# A nanobody against an IrrE N-terminal-like domain

The target is a bacterial protein containing an IrrE N-terminal-like domain, and the binder is a nanobody. Every structure here, and every gain, loss or tie, is a computed estimate rather than a measurement.

Target sequence: MIAANYTYAREMARKILKKHKINEVPTNLQVICESLGLEYVELDDPDELDGMILELDGTRVAMLNKAKPFVRARFTLAHELGHIFLNHDKREFYDAEVAREYGEDMPENAKPPKEQEADAFASELLIPVEQLKKYQSDLKNPDKLAGIFQVSKPAMTIAIANFFGSARNFR

Starting nanobody: QVQLVESGGGLVQPGGSLRLSCAASRSLSRFLIVGWYRQAPGKERESVASHVTDSYIKYADSVKGRFTISRDNAKNTVYLQMNSLKPEDTAVYYCTTFKAKTGEESWGQGTQVTVSS

Computed backbone of the complex, before any changes:
Amino acid sequence: MIAANYTYAREMARKILKKHKINEVPTNLQVICESLGLEYVELDDPDELDGMILELDGTRVAMLNKAKPFVRARFTLAHELGHIFLNHDKREFYDAEVAREYGEDMPENAKPPKEQEADAFASELLIPVEQLKKYQSDLKNPDKLAGIFQVSKPAMTIAIANFFGSARNFR
Amino acid sequence: QVQLVESGGGLVQPGGSLRLSCAASRSLSRFLIVGWYRQAPGKERESVASHVTDSYIKYADSVKGRFTISRDNAKNTVYLQMNSLKPEDTAVYYCTTFKAKTGEESWGQGTQVTVSS
């Protein structure tokens, strides 16, 4: 059975956060993008993608589209970083088309394993377990935590569920 | 779908200057990248300059310091200022645009630049 390697994806996200000494929330994606040699660019175009990483003809940029919902654009960019750090075989020119094809509205278990890994990477990057431990008294308040971490409520809810699942499996 | 019309080419002596213009039929702000390519006879087409934002502009090594791309969104025009021209700059120059959401590239018909004594 070919399944997503969630442990590897989350561990890679934690490694990247530690490497860049990112100890605050919301996670600073610009520092991570620049570490890859990507120019961090803000876009303001309702007819463009939420976020993307483009390497084409010597152009190397990471883009966040402020014409789109901010938390959605952040997750999309973190997801594309996941493909890079997890060494997924994708062309950057069409990264956004691939992401749309797999759909953020698609149930997670219906996505290809590499998309599930990129989602797990993005969730851990934006909602680090070490930061979530610091907010344990607020775990019943996903709306509050979503605001603190600057992620969507569904993303926070999934992260909290995964946090409890990991704790249960300790024994 | 966007129409691009280049102008400003011509014959110039080595060391001279030319300013290429590219008029777009739609707002340039809707395109992620605008740029210039060139193709000399018998050679492959090559990127000359690419503009993503004012803080990210990329030039071919052979033209750095001599060529400057700029974008005037108010006039829907992109420019290529070419200074210190050399015979090896002789080519047809094409204006290009790229929209990341669709992967669509658009190209103008080209303008001839000839640098000769």

Numbering runs sequentially along each chain, not by an antibody scheme.

In the starting model, the binder's L32 in CDR1 rests against target M52 and M63. Framework Y37 hydrogen-bonds to target D57, and Y56 in CDR2 lies across target E39 and V61. In CDR3, F98 meets target L54, L56 and F93, while K99, A100 and K101 follow the target's D47–L49 loop. Each candidate makes replacements in the current lead, initially this design, and is compared with it.

## CDR1 and the end of CDR2

Q: The binder's L32 sits against target M52 and M63. Is L32→E predicted to weaken or strengthen the association?

A: It weakens it greatly, and no reliable pose emerges. A charged carboxylate is probably a poor partner for two greasy methionines. The starting design stays.

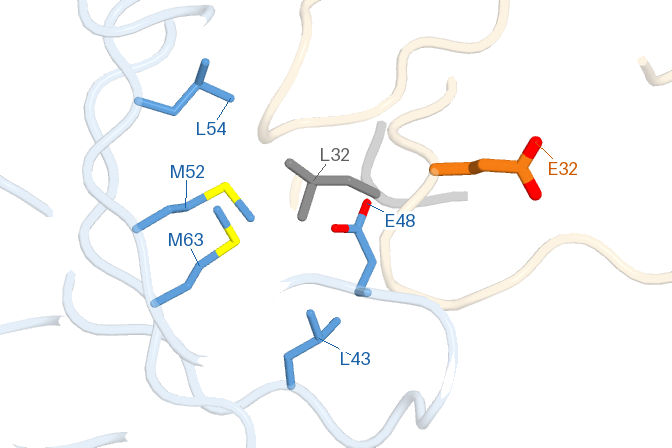
L32→E laid onto the earlier pose near target M52 and M63, with the old side chain gray, the new one orange and target residues blue. In every panel, a dashed line is a polar contact in that particular model; the text goes by what most predictions agree on, which may be fewer bonds.

Q: The binder's K58 only grazes target G58, and Y59 has no lasting contact. Is K58→S/Y59→S expected to bind more tightly?

A: Yes, and it becomes the current lead. The pose shifts, S58 hydrogen-bonds to target D57, and S59 brushes it. The binder's S47 also bonds to D57, K99 gains a salt bridge with target E48, and A100 meets target L49. Smaller side chains may let this face settle around the aspartate, though neither replacement is tested alone.

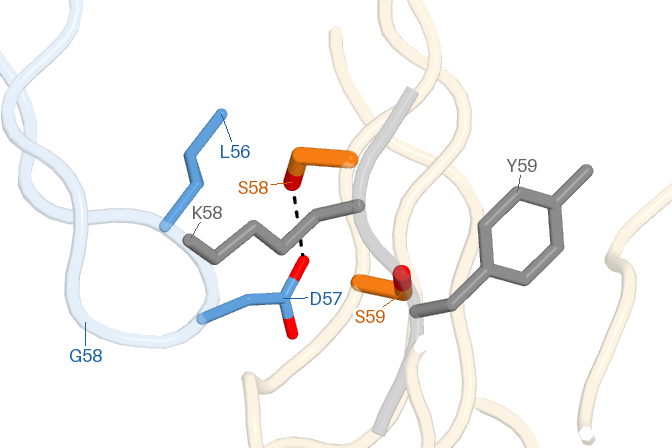
K58→S/Y59→S beside target L56, D57 and G58.

## CDR3 and its neighbours

Q: The binder's K99 forms salt bridges with target D47 and E48, while G103 makes no consistent contact. What is the predicted net effect of K99→R/G103→F?

A: A net loss, so the lead stands. F103 reaches target Y94 and V98. R99 keeps a hydrogen bond to the target's D47 backbone but neither salt bridge, and the binder's K101 loses its bridge to D47. The added packing may not make up for a disturbed fit along the acidic loop.

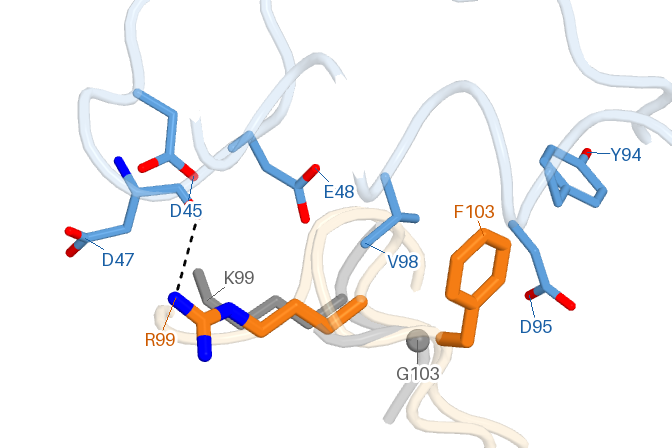
K99→R/G103→F with target D47, E48, Y94 and V98.

Q: The binder's V52 touches target M63. Its A100 lies against target L49 and M52 and bonds through its backbone to target E48. How does V52→I/A100→V rate for predicted binding?

A: Harmful, most likely, and it is set aside. I52 meets target L56 instead of M63. V100 keeps the backbone bond but loses target L49, and the bridge from binder K101 to target D47 disappears. One or both sites may lack room for extra bulk.

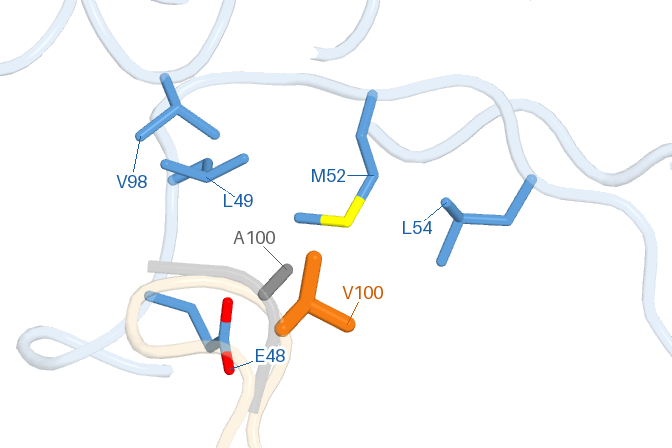
A100→V among target E48, L49 and M52.

## CDR2 along the target's strands

Q: The binder's S50 hydrogen-bonds to target D57 through side chain and backbone, while S55 has no regular partner. Does the model make S50→N/S55→V a better, worse or equivalent binder?

A: A better binder, and both replacements carry forward. N50 keeps a hydrogen bond to target D57, the binder's S58 nestles against that aspartate, and V55 skims target V41 and E42. The fit around D57 may be snugger, but these small contact changes do not show which replacement helps.

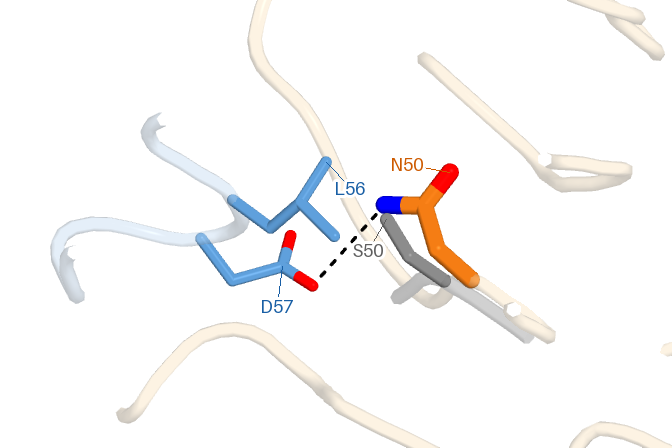
S50→N next to target L56 and D57.

Q: The binder's T53 makes only glancing contact with target L43. Is a gain, a loss or no change in binding expected from T53→H?

A: A gain, giving a new lead. H53 lies against target D45 and hydrogen-bonds to it. Histidine's longer reach and ring NH probably let it engage a carboxylate that threonine misses.

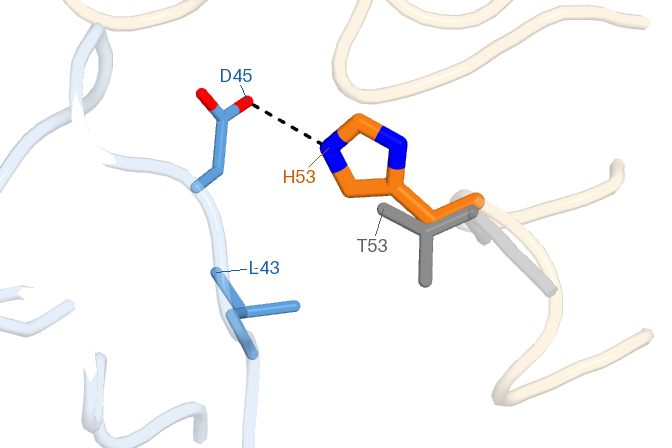
T53→H near target L43 and D45.

## The hydrophobic patch and its polar borders

Q: The binder's L32 now nests among target L43, E48, M52 and M63. Does L32→G weaken or strengthen the modelled association?

A: It weakens it sharply and is dropped. G32 merely grazes target D45, and the binder's I33 loses target L56. A new salt bridge from binder K99 to D45 does not compensate. Together with the glutamate result, this suggests that the patch needs nonpolar bulk.

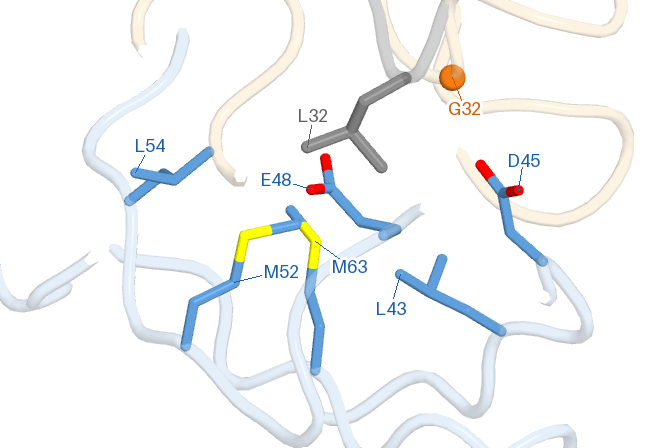
L32→G amid target L43, E48, M52 and M63.

Q: The binder's H53 and S58 hydrogen-bond to target D45 and D57, respectively. Is H53→G/S58→K predicted to bind more tightly than the current lead?

A: No, much more weakly, and the lead is kept. G53 loses the bond to target D45, while K58 bonds to target T59 instead of D57. The pose shifts, taking the binder's L32 off target L43 and E48 and its V52 off target M63. Giving up both aspartate bonds may unseat the hydrophobic contacts.

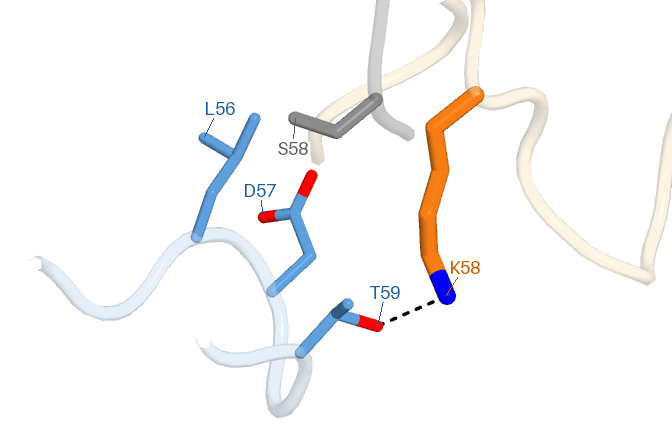
S58→K by target L56, D57 and T59.

Q: The binder's V55 lightly touches target V41, E42 and L43, and K99 holds target D47 by a salt bridge and a hydrogen bond. What net effect on binding is computed for V55→P/K99→G?

A: A large net loss, with no dependable pose, so neither is kept. Proline could distort CDR2, while glycine removes a charge and may loosen CDR3. Either could be responsible.

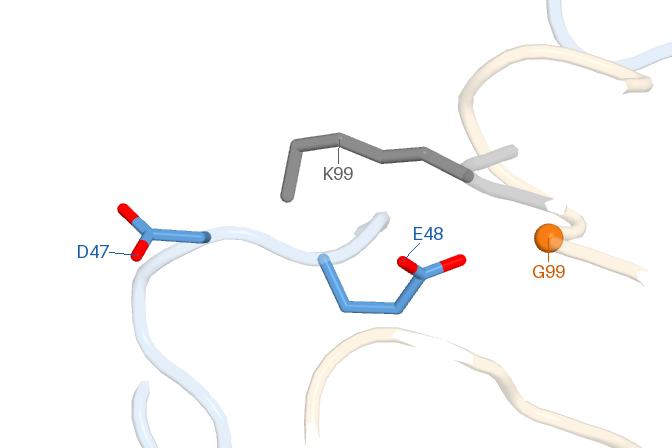
K99→G beside target D47 and E48.

Q: The binder's L32 contacts target L43, E48, M52 and M63, and V52 shares M63. How does L32→G/V52→I rate for modelled binding?

A: Very harmful, most likely, and the lead is unchanged. The model finds no convincing placement. L32→G is already costly alone, and a slightly larger residue at binder position 52 offers no rescue.

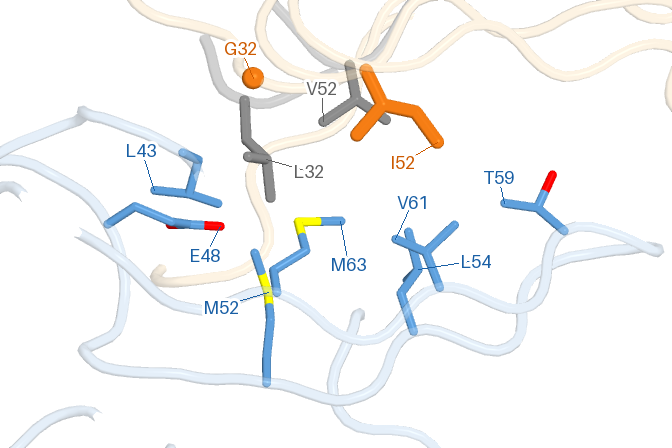
L32→G/V52→I with target L43, M52, V61 and M63.

Q: The binder's V55 skims the target's V41–L43 stretch, and S58 bonds to target D57. Is V55→K/S58→K predicted to be better, worse or equivalent?

A: A far worse binder, so it is discarded. K55 lies against target V41. K58 touches target L56, D57 and T59 but hydrogen-bonds only to T59, and the binder's S59 loses its backbone bond to D57. Lysine may be too long to bond as serine does, although K55 could share the blame.

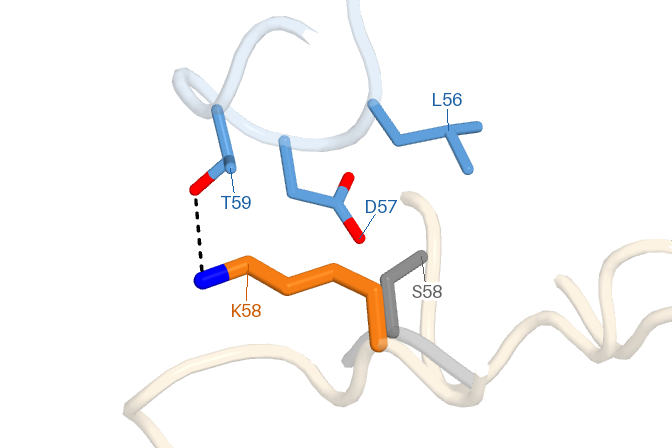
S58→K against target L56, D57 and T59.

## Around the target's D45–L49 loop

Q: Neither T102 nor G103 of the binder keeps contact with the target. Is a gain, a loss or no change in binding predicted for T102→E/G103→N?

A: Essentially no change, and the lead stays. E102 comes near the like charge of target E48, and N103 brushes target Y94. Both probably remain exposed enough to matter little.

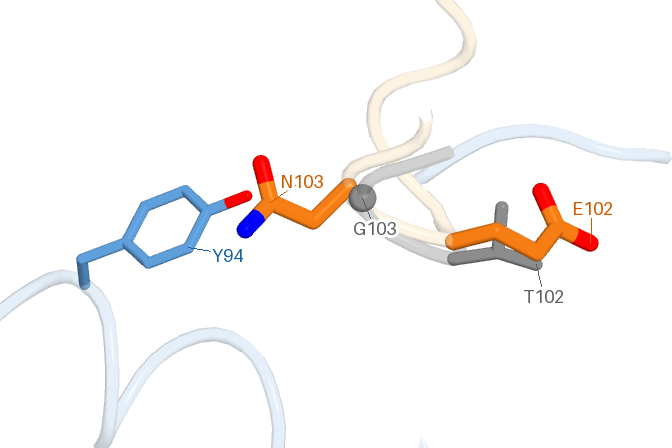
T102→E/G103→N with target Y94.

Q: The binder's R30 and T102 both lack a stable partner on the target. Should R30→S/T102→E weaken or strengthen the computed association?

A: It does neither appreciably and is not adopted. S30 stays clear, and E102 again approaches target E48. The binder's K99 and K101 lose their salt bridges to target D47, and K99 its hydrogen bond too, which suggests that these links are not essential.

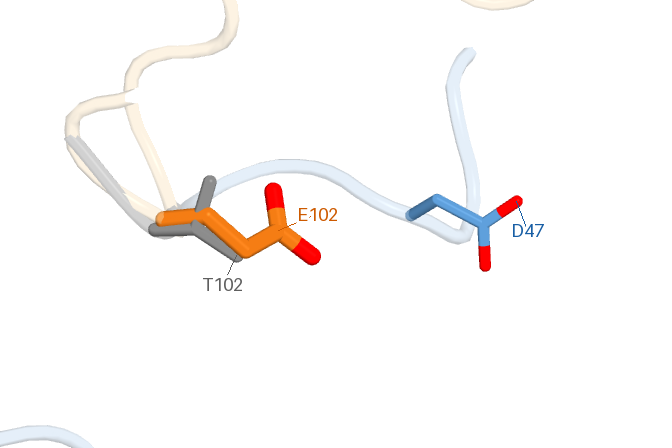
T102→E with target D47.

Q: The binder's S29 just reaches target D45, while S58 rests on and bonds to target D57. Is S29→T/S58→N expected to bind more tightly?

A: No, far more weakly, so the lead holds. T29 contacts the target much as serine does, but N58 bonds to the backbone of target G58 instead of D57. The pose shifts, and the binder's L32 leaves target E48 and M63, although its R30 and Y37 gain bonds to target D47 and D57. Position 58 is the likelier cause, since every candidate that replaces its serine fares badly, but it never changes alone.

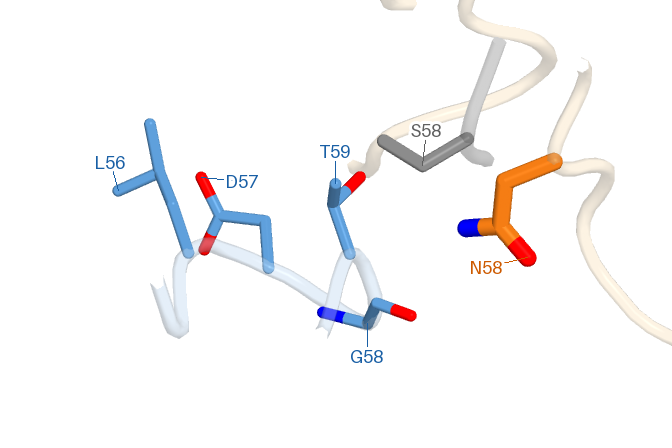
S58→N near target D57, G58 and T59.

Q: The binder's K101 forms a salt bridge with target D47, lies along target E48 and L49, and bonds to E48 through its backbone. It also sits near the like charge of target K68. What is the predicted net effect of K101→I?

A: A heavy net loss, and lysine stays. I101 keeps the backbone bond and touches target D47, E48, L49 and Y102, but the pose shifts. The binder's L32, I33 and S47 lose target E48, L56 and D57, respectively. The salt bridge alone is an unlikely explanation, since R30→S/T102→E loses it harmlessly. A branched, nonpolar side chain may fit this acidic loop only by moving the binder.

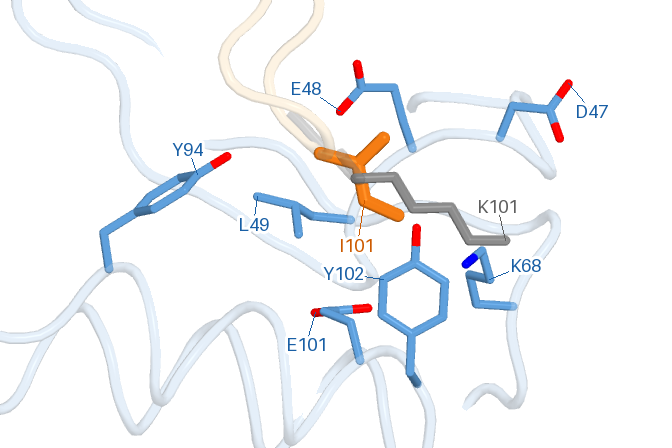
K101→I among target D47, E48, L49, K68 and Y102.

Q: The binder's R30 and G103 make no persistent target contacts. How does R30→S/G103→N rate for expected binding?

A: Neutral, most likely, leaving the lead in place. S30 finds no partner, N103 grazes target R100, and the bridge from binder K101 to target D47 lapses again. Both positions appear peripheral.

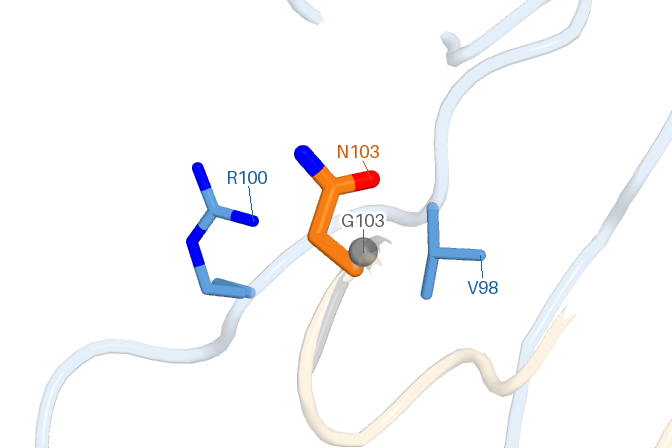
G103→N near target V98 and R100.

Q: The binder's H53 bonds to and leans on target D45, and F98 rests against target Y94. Is H53→R/F98→L modelled as a better, worse or equivalent binder?

A: A worse binder, and it is not kept. R53 forms a salt bridge with target D45, but L98 leaves target Y94 and only skims target L54. The binder's S59 and K101 also lose their links to target D57 and D47. The new charge pair may not repay the lost ring packing, though the two effects cannot be separated.

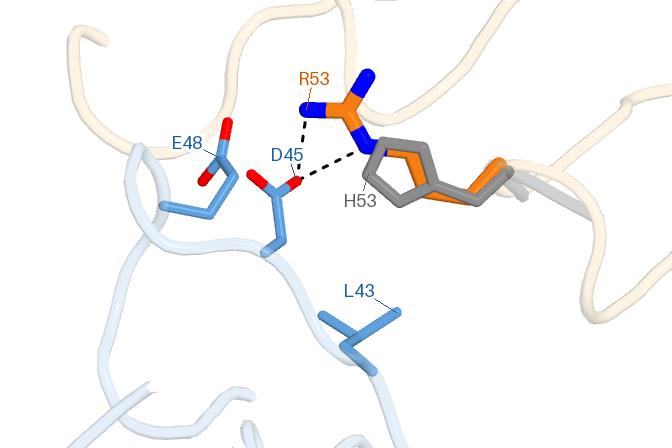
H53→R by target L43, D45 and E48.

## What this target wants

The best design carries S50→N/T53→H/S55→V/K58→S/Y59→S. It is predicted to bind far better than the start, with a confidently modelled interface.

Final nanobody: QVQLVESGGGLVQPGGSLRLSCAASRSLSRFLIVGWYRQAPGKERESVANHVHDVYISSADSVKGRFTISRDNAKNTVYLQMNSLKPEDTAVYYCTTFKAKTGEESWGQGTQVTVSS

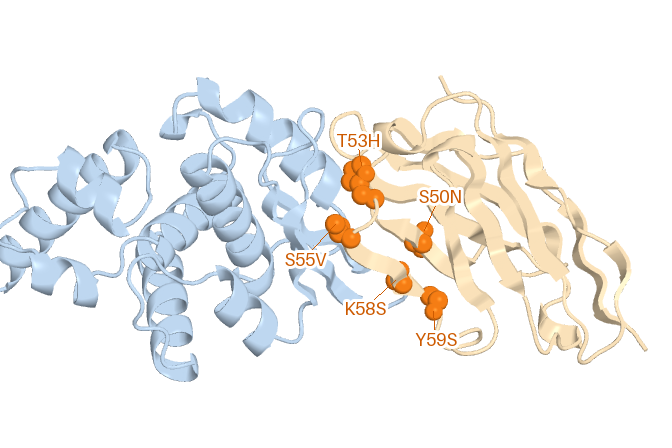
The final complex, with the target pale blue, the binder pale orange and side chains that differ from the start as orange spheres.

The predictions favor a hydrophobic centre bordered by polar contacts to the target's acids. Binder position 32 needs a leucine-like side chain against target L43, M52 and M63. The binder's I33, V52 and Y56 extend the packing over the target's strands, and F98 meets target Y94.

At the borders, they favor histidine at binder position 53 for target D45, and compact polar residues around target D57: the binder's S47, N50, S58 and S59. Along the target's D47–L49 loop, they favor keeping the binder's K99, small A100 and flexible K101, the last two bonding through their backbones to target E48. Binder positions 30, 102 and 103 tolerate the polar replacements tried.

The clearest things to avoid are glutamate or glycine at binder position 32 and isoleucine at 101. Evidence from paired replacements also argues against anything larger than serine at 58 and extra bulk at 52 or 100. A new salt bridge or added packing is not enough for a predicted gain when existing contacts are disturbed to make it.